# Reading an antibody interface with DNA-damage-inducible protein I

A phenylalanine, flanked by acidic residues along a helix, marks the site addressed here on DNA-damage-inducible protein I from Gammaproteobacteria. The binder is an antibody Fv.

Target sequence: MRVEMIVKADGLPKDKFSLIEPEIQRRLSVIDPDVRVRIRKGENNHLEIMDKSKDNREKAHEILEEMFNEADEWLYN

Starting design: VH: QVQLVQSGAEVKKPGASVKVSCKASGYRFFFYAINWVRQAPRQGLEWMGMISLIFDYIRYAQKFKDRVTMTRDTSTSTVYMELSSLRSEDTAVYYCARGPKRSRDSGKHDYWGQGTLVTVSS VL: DIVMTQTPLSLSVTPGQPASISCRSSESLLQSKSGEGIYWYLHKPGQPPQLLIYLISNRASGVPDRFSGSGSGTDFTLKISRVEAEDVGVYYCMQTLQIEYTFGGGTKVEIK

Backbone model:
């Protein structure tokens, strides 16, 4: 599985961008322990999930959506 | 402090549309989904749908799928819920909420708007 | 859709006595992907719903320890060890295992 993500820069807590990639890897490891993640700051949010399985792409999308919905626990403090 | 402030009460005729706003403050607006829940008089709570702001992801309850539209304005930190083809049974208090969350210890806090009464009458 | 069935429809409780509310899902929730999706809310007239319990058994912030949740599979329970006057209202369970989320029909709790 490959994940490419752009996070809108003005939505990020200061000095917290580096926390995002490890959290993605931890959460998606239940689907693919070898998931490759590329993340950068940008002007617009963007998420692209590449995997042969549609079911895995849908599961990964749900996991990542929930991850940000829980940002109070791992990103925002 | 986290706040969700909704637009005021509305009176509508059958067949009209209503657009309720929910303005967020006190948190990073882009990371959190907003859910819409309503309660008709003497009825239970009913989930209408959610909009995720980070990934442009929108889910509607099947009952409302053809009549509801949820949108956002990131410049004003505001989410909108528009319900079309209104009927008398759509008379309800409409709430926006940051939550519920679906995993582990993340759900310690749940933030709700004050509610918006929509009355549909002929 | 997952249908959530609550019992009883209402409770009249003497202050200081325990109360127990049952919630049953039409489908097993054991197959959850990342967590158990049962939430409990208290809804009082003129106020938004108040989160009491998330993910079956975890108390939300500021919720007294007299509230507890339990269950698995299709059967879930909210218990109030000693009902107080401030606990009056309508209690709802909600499943978040599947989109679309669904509430139970509610249980009205009153002081006798």
């Amino acid at each position: 599985m490959r994940v490419e993500m752009i996070v809108k820069a003005d939505g990020l807590p200061k000095d917290k961008f580096s926390l995002i990639e490890p959290e993605i890897q931890r959460r998606l490891s239940v689907i693919d322990p070898d998931v490759r993640v590329r993340i950068r700051k940008g002007e617009n949010n963007h998420l692209e999930i590449m995997d042969k399985s549609k079911d895995n792409r849908e599961k990964a999308h749900e996991i990542l959506e929930e991850m940000f919905n829980e940002a109070d626990e791992w990103l925002y403090n | 402090q986290v706040q969700l402030v909704q637009s005021g009460a509305e009176v509508k005729k059958p067949g009209a549309s209503v657009k309720v706003s929910c303005k967020a403050s006190g948190y990073r607006f882009f990371f959190y989904a907003i859910n819409w829940v309503r309660q008709a008089p003497r009825q239970g709570l009913e989930w209408m749908g959610m909009i995720s702001l980070i990934f442009d992801y929108i889910r509607y309850a099947q009952k409302f799928k053809d009549r509801v539209t949820m949108t956002r304005d990131t410049s004003t930190s505001t989410v909108y819920m528009e319900l079309s083809s209104l009927r008398s049974e759509d008379t309800a208090v409409y709430y926006c909420a940051r939550g519920p969350k679906r995993s582990r210890d993340s759900g310690k806090h749940d933030y709700w708007g004050q509610g918006t009464l929509v009355t549909v009458s002929s | 859709d997952i249908v959530m069935t609550q019992t009883p429809l209402s409770l009249s409780v003497t202050p200081g006595q325990p109360a127990s509310i049952s919630c049953r899902s039409s489908e097993s929730l054991l197959q959850s992907k990342s967590g158990e999706g049962i939430y409990w809310y208290l809804h009082k007239p003129g106020q938004p719903p108040q989160l009491l319990i998330y993910l079956i058994s975890n108390r939300a912030s500021g919720v007294p320890d007299r509230f507890s949740g339990s269950g698995s599979g299709t059967d879930f329970t909210l218990k109030i060890s000693r009902v107080e006057a401030e606990d009056v209202g309508v209690y709802y369970c909600m499943q978040t295992l599947q989109i679309e989320y669904t509430f139970g029909g509610g249980t009205k709790v009153e002081i006798k």

Every structure here is predicted, and every outcome is computed from it rather than measured. Numbering runs sequentially along each chain. Binder residues carry HC (heavy chain) or LC (light chain), and unprefixed residues belong to the target. Each step modifies the baseline, the best design so far.

## 1. HC p.Ser103Asn/p.Ser106Pro

What happens when two CDR-H3 serines become asparagine and proline? The variant ranks worse. HC Ser103 and HC Ser106 both hydrogen-bond to Glu70 in the baseline, whereas the variant cannot be placed reliably. Lost hydroxyls or a stiffer loop could be responsible.

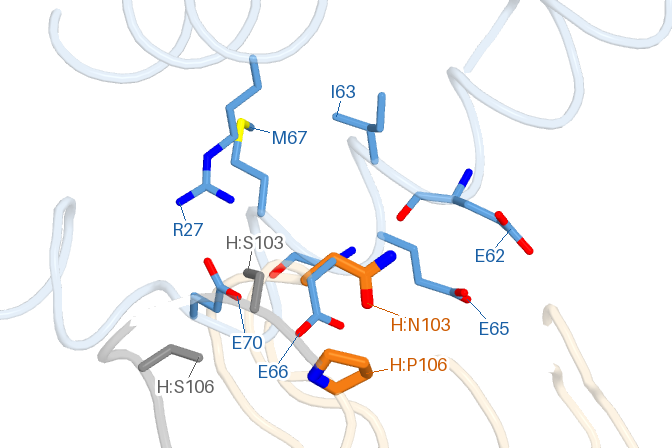
HC p.Ser103Asn/p.Ser106Pro is overlaid on the baseline pose, with old side chains gray, new ones orange and target residues, including Glu66 and Glu70, blue. Dashes in these pictures mark polar contacts in a single prediction; the text follows the consensus of the predictions, so the two can differ.

## 2. HC p.Ala33Arg/p.Ser106Glu

How does arginine in CDR-H1 combine with glutamate in CDR-H3? Predicted affinity is about the same, so the baseline stays. In a shifted pose, HC Arg33 forms a salt bridge with Glu65, while HC Glu106 loses the serine's bonds to Glu70 and Glu73. Gain and loss may cancel.

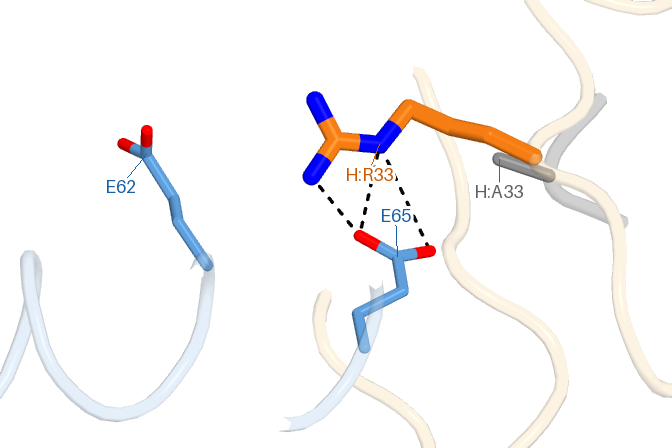
HC p.Ala33Arg appears near Glu62 and Glu65, with the old binder overlaid on the new pose.

## 3. HC p.Ser52His

What does histidine do in place of this CDR-H2 serine? It ranks about level and is not kept. The binder shifts, exchanging the serine's hydrogen bond to Glu65 for histidine packing against Phe68 and Asn69, apparently an even trade.

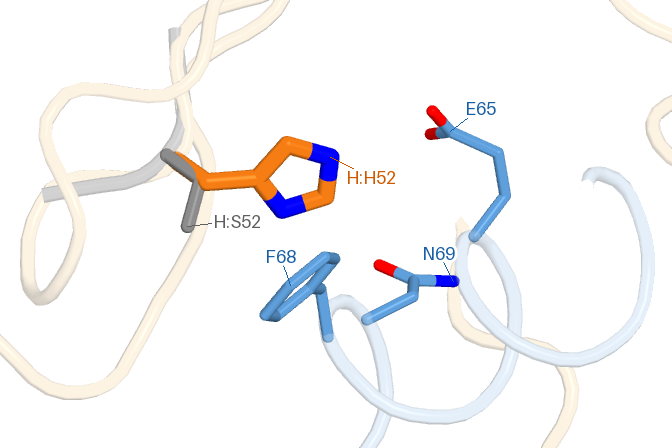
HC p.Ser52His appears near Glu65, Phe68 and Asn69, with the old binder overlaid on the new pose.

## 4. HC p.Tyr32Asn

What if a CDR-H1 tyrosine shrinks to asparagine? The prediction hardly moves, and the baseline stands. HC Tyr32 lies against Asn69, Ala71 and Asp72 and hydrogen-bonds to the last, while asparagine only grazes this surface. Those tyrosine contacts seem dispensable.

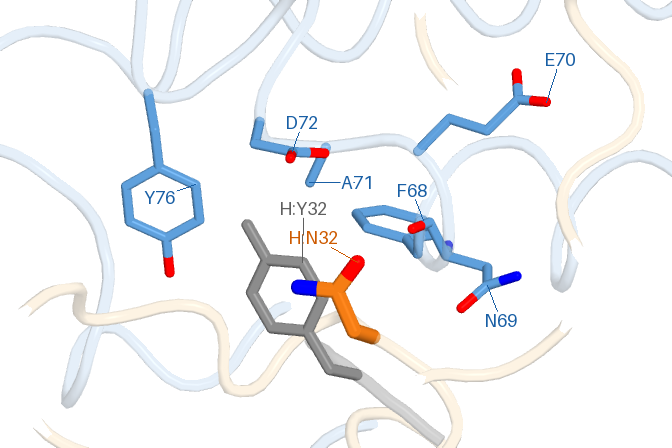
HC p.Tyr32Asn is shown with Asn69, Ala71 and Asp72.

## 5. HC p.Arg102Thr

How does threonine compare with this CDR-H3 arginine? It is inferior by the score. HC Arg102 makes a backbone hydrogen bond to Glu66, and the variant has no dependable pose. That bond alone does not explain the result, but positive charge may suit the acidic helix.

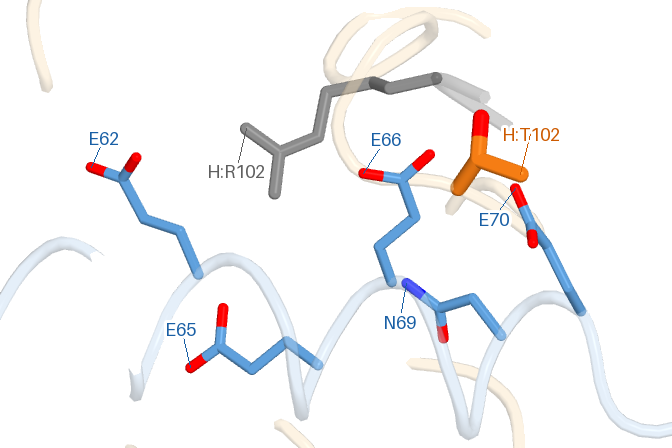
HC p.Arg102Thr is shown with Glu62, Glu66 and Glu70.

## 6. HC p.Phe31Ile/p.Arg102His

What about histidine there, together with isoleucine in CDR-H1? The pair comes out behind in the prediction. HC Phe31 normally nestles against Gly11, Leu12, Phe68 and Leu75, but the variant's placement is uncertain. Since replacing HC Arg102 alone already hurts, isoleucine's share is unknown.

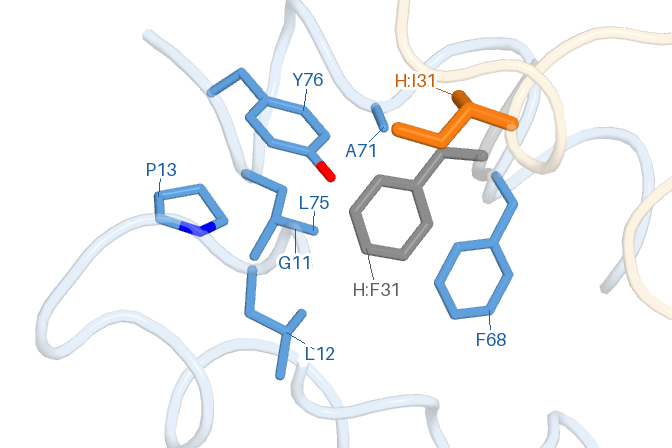
HC p.Phe31Ile is shown with Leu12, Phe68 and Leu75.

## 7. HC p.Phe55Tyr/p.Ser103Gln

What follows from adding a hydroxyl in CDR-H2 and a longer amide in CDR-H3? Predicted affinity decreases, and no convincing pose emerges. In the baseline, HC Phe55 meets Met5, Leu47, Glu65 and Phe68. This largely hydrophobic patch may disfavor a hydroxyl, or glutamine may disturb the serine's bonds to Glu66 and Glu70.

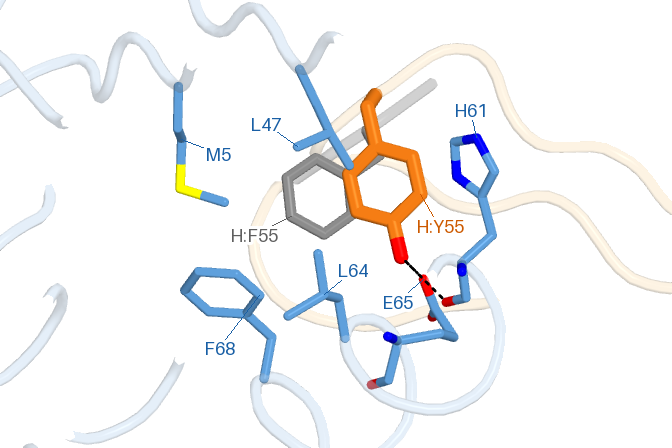
HC p.Phe55Tyr is shown with Met5, Leu47 and Phe68.

## 8. HC p.Lys101Tyr

How does a ring fare in place of this CDR-H3 lysine? The variant is predicted to bind more weakly. HC Lys101 pairs with Asp72 and hydrogen-bonds to the Asn69 backbone. Tyrosine cannot form that salt bridge, which may explain why the variant finds no settled position.

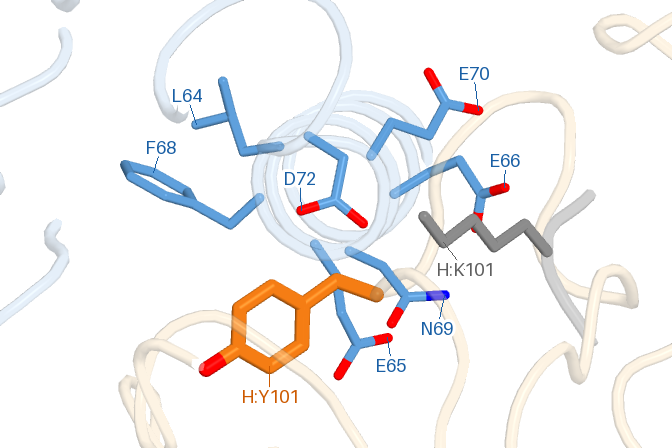
HC p.Lys101Tyr is overlaid on the baseline pose near Asn69 and Asp72.

## 9. HC p.Tyr57Arg/LC p.Tyr101Arg

What if tyrosines in CDR-H2 and CDR-L3 both become arginine? The design ranks better and becomes the baseline. HC Arg57 rests against His61 and Glu65 as the tyrosine does, and LC position 101 makes no lasting target contact either way. The pose shifts, taking HC Phe31 off Leu12, Phe68 and Leu75. Added positive charge plausibly complements the acidic site, but neither substitution can be credited alone.

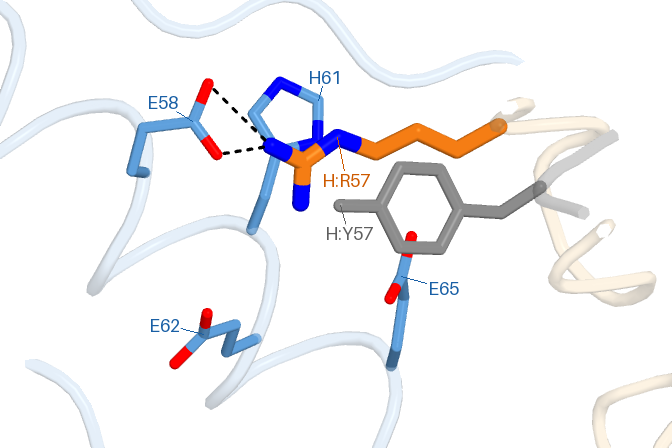
HC p.Tyr57Arg is shown with Glu58, His61 and Glu65.

## 10. HC p.Arg57Asn

How does neutral asparagine compare with the new CDR-H2 arginine? The two are about equal by the score, and arginine stays. In a shifted pose, asparagine still touches His61 and Glu65 and now hydrogen-bonds to both. Charge therefore seems optional here when polar bonds replace it.

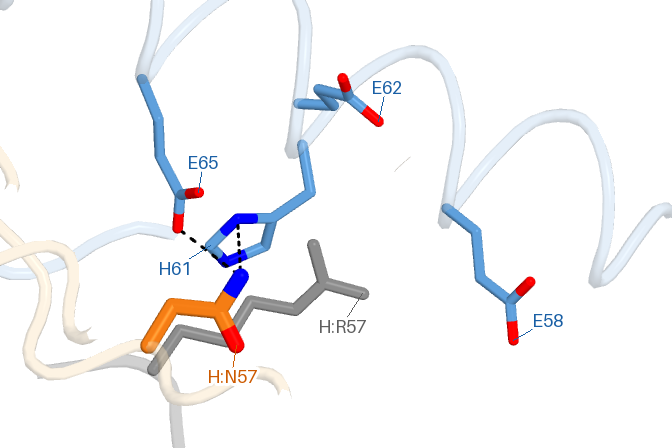
HC p.Arg57Asn is shown with His61 and Glu65.

## 11. HC p.Phe31Asn/p.Phe55Met

What happens when two phenylalanines become asparagine and methionine? The variant ranks far worse. In the baseline, HC Phe31 now meets Asn69, Ala71, Asp72 and Tyr76, while HC Phe55 covers Met5, Asn45, His46, Leu47 and Phe68. Without the rings, no trustworthy pose appears, suggesting that at least one supplies important packing.

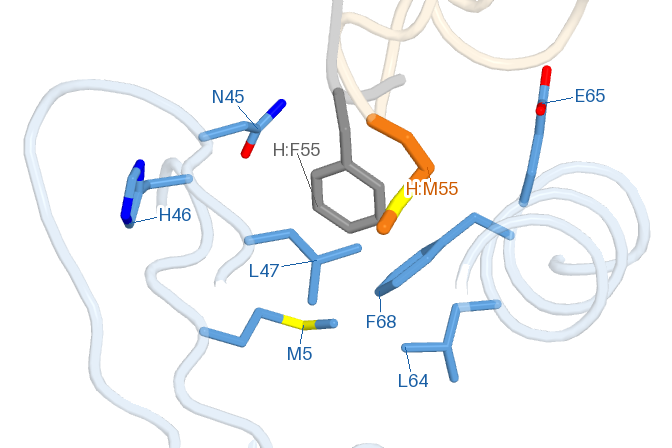
HC p.Phe55Met is shown with Met5, Leu47 and Phe68.

## 12. HC p.Phe31Asp

What if only the CDR-H1 ring changes, this time to aspartate? Predicted affinity decreases. The ring's packing gives way to a carboxylate close to Asp72, so repulsion probably compounds the lost surface, despite new contacts elsewhere.

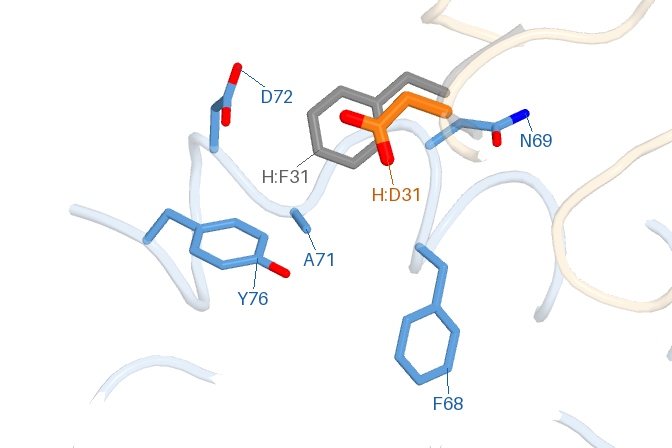
HC p.Phe31Asp is shown with Ala71, Asp72 and Tyr76.

## 13. HC p.Gly99Glu

How does glutamate fare in place of a CDR-H3 glycine? It comes out ahead in the prediction and is carried forward. Glycine has no consistent target contact, whereas HC Glu99 hydrogen-bonds through its backbone to Asn69. HC Phe31 also gains a backbone bond with Asn69 and regains Phe68, although HC Arg102 loses a salt bridge to Glu73. The benefit may come from how the loops sit, since the new carboxylate has no evident target partner.

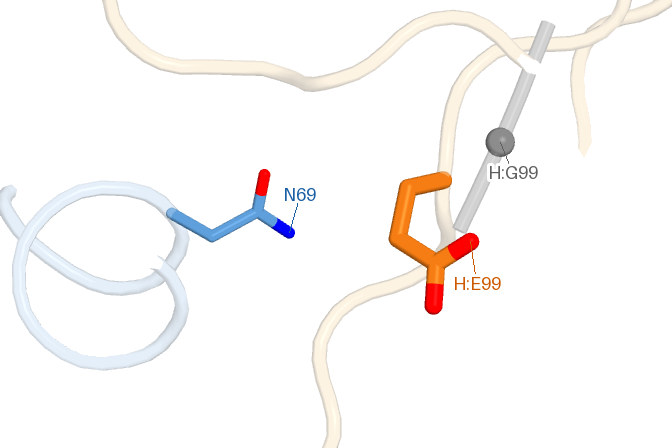
HC p.Gly99Glu is shown with Asn69.

## 14. HC p.Tyr32His

What does histidine do at this CDR-H1 position? It is superior by the score and joins the baseline. Tyrosine by now only leans on Asn69, while histidine keeps that contact and hydrogen-bonds to both its side chain and backbone. The HC Pro100 backbone gains a bond to Asn69 too. The compact polar ring may reach where the shorter asparagine of step 4 cannot, though the baselines differ.

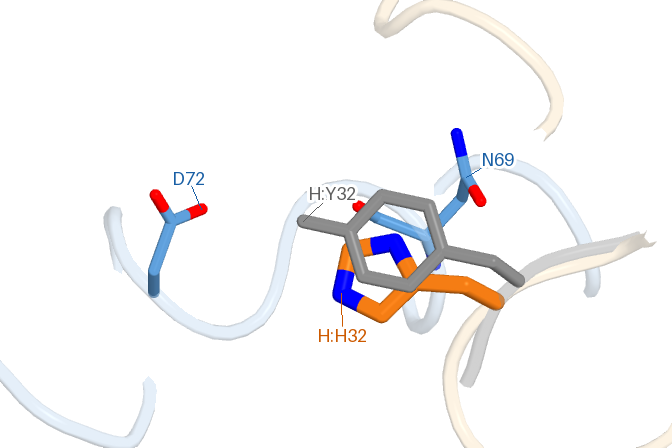
HC p.Tyr32His is shown with Asn69 and Asp72.

## 15. HC p.Ser52Gly/p.Arg57Lys

What comes of glycine and lysine together in CDR-H2? The variant is predicted to bind far more weakly. Glycine loses the HC Ser52 hydrogen bond to Glu65. HC Arg57 bridges Glu58 and Glu65 in this baseline, but lysine retains only the packing against His61. Equal charge need not mean equal geometry, and loosening Glu65 from two sides may explain the drop, though the substitutions are not separated.

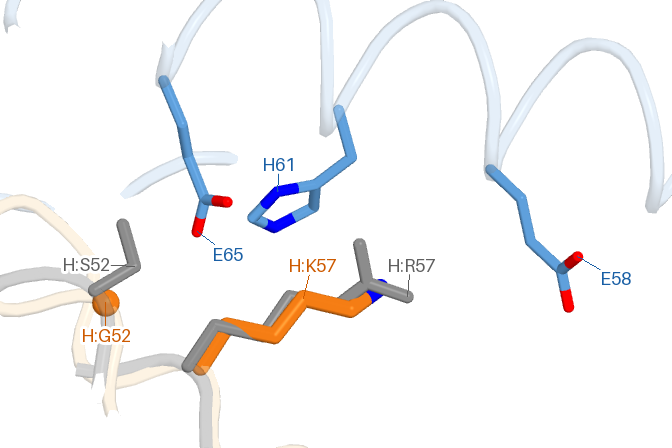
HC p.Ser52Gly/p.Arg57Lys is shown with Glu58, His61 and Glu65.

## 16. HC p.Arg102Val

How does valine compare with the CDR-H3 arginine? It ranks worse. Valine still touches Glu66, but backbone bonds from HC positions 102 and 103 to Glu70 disappear. Like threonine in step 5, it is uncharged and beta-branched, and either property could unsettle the loop's fit.

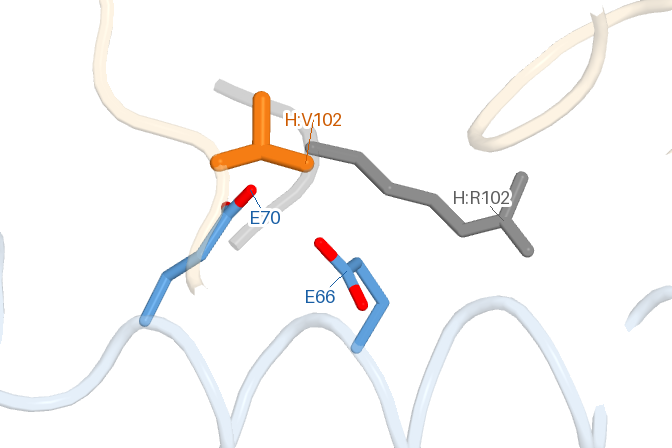
HC p.Arg102Val is shown with Glu66 and Glu70.

## 17. HC p.Phe31Tyr/p.Ser103Gly

What if CDR-H1 gains a hydroxyl while CDR-H3 loses a side chain? Predicted affinity increases, and both substitutions are kept. HC Tyr31 still packs against Phe68, Ala71 and Tyr76, leaves Leu75, and adds a hydrogen bond to Tyr76. HC Gly103 keeps the backbone bond to Glu70 but gives up the serine's bond to Glu73. Either the new hydrogen bond or a more flexible loop could contribute.

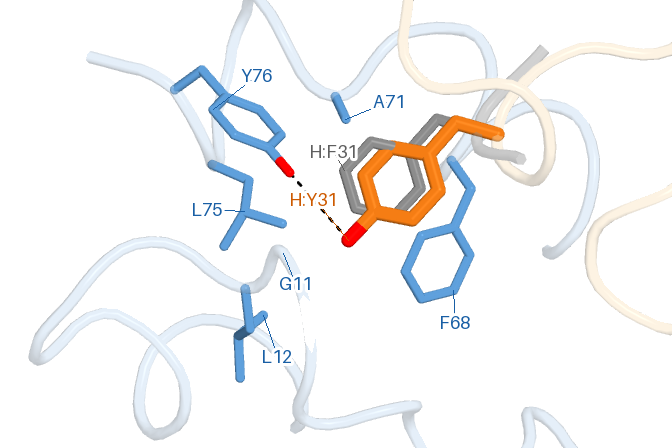
HC p.Phe31Tyr is shown with Phe68, Ala71 and Tyr76.

## The resulting design

Step 17 gives the overall best design, which ranks far better than the start and has a confidently predicted interface. It carries HC p.Phe31Tyr/p.Tyr32His/p.Tyr57Arg/p.Gly99Glu/p.Ser103Gly and LC p.Tyr101Arg.

Final design: VH: QVQLVQSGAEVKKPGASVKVSCKASGYRFFYHAINWVRQAPRQGLEWMGMISLIFDRIRYAQKFKDRVTMTRDTSTSTVYMELSSLRSEDTAVYYCAREPKRGRDSGKHDYWGQGTLVTVSS VL: DIVMTQTPLSLSVTPGQPASISCRSSESLLQSKSGEGIYWYLHKPGQPPQLLIYLISNRASGVPDRFSGSGSGTDFTLKISRVEAEDVGVYYCMQTLQIERTFGGGTKVEIK

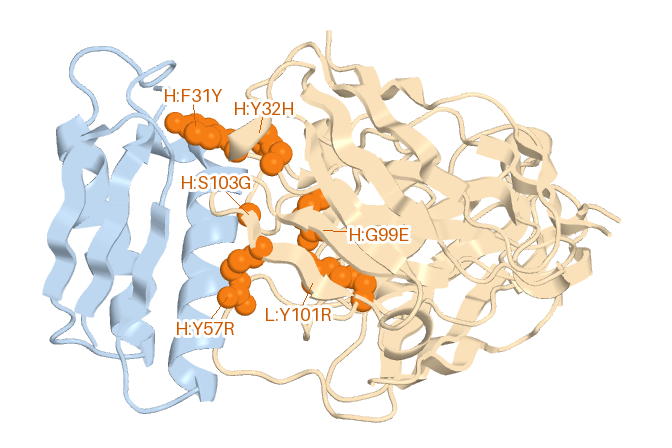
The final complex shows the target in pale blue, the binder in pale orange and the side chains that differ from the start as orange spheres.

## What this target wants

The predictions favor heavy-chain aromatics around Phe68: HC Phe55 toward Met5 and Leu47, and tyrosine or phenylalanine at HC position 31 toward Ala71 and Tyr76. At Asn69, they favor hydrogen bonds from HC His32 and nearby backbone groups.

Along the acidic helix, they favor well-placed basic or polar side chains. HC Ser52 and HC Arg57 engage Glu65, with histidine and asparagine, respectively, tolerated on earlier baselines. In CDR-H3, the preference is for HC Lys101, HC Arg102 and probably a small residue at HC position 103. HC Glu99 shows that an acid can also be favored in the right place.

The predictions argue against aspartate beside Asp72, replacing either of those CDR-H3 bases, removing both aromatic rings, and stripping the bonds at HC positions 52 and 57 together.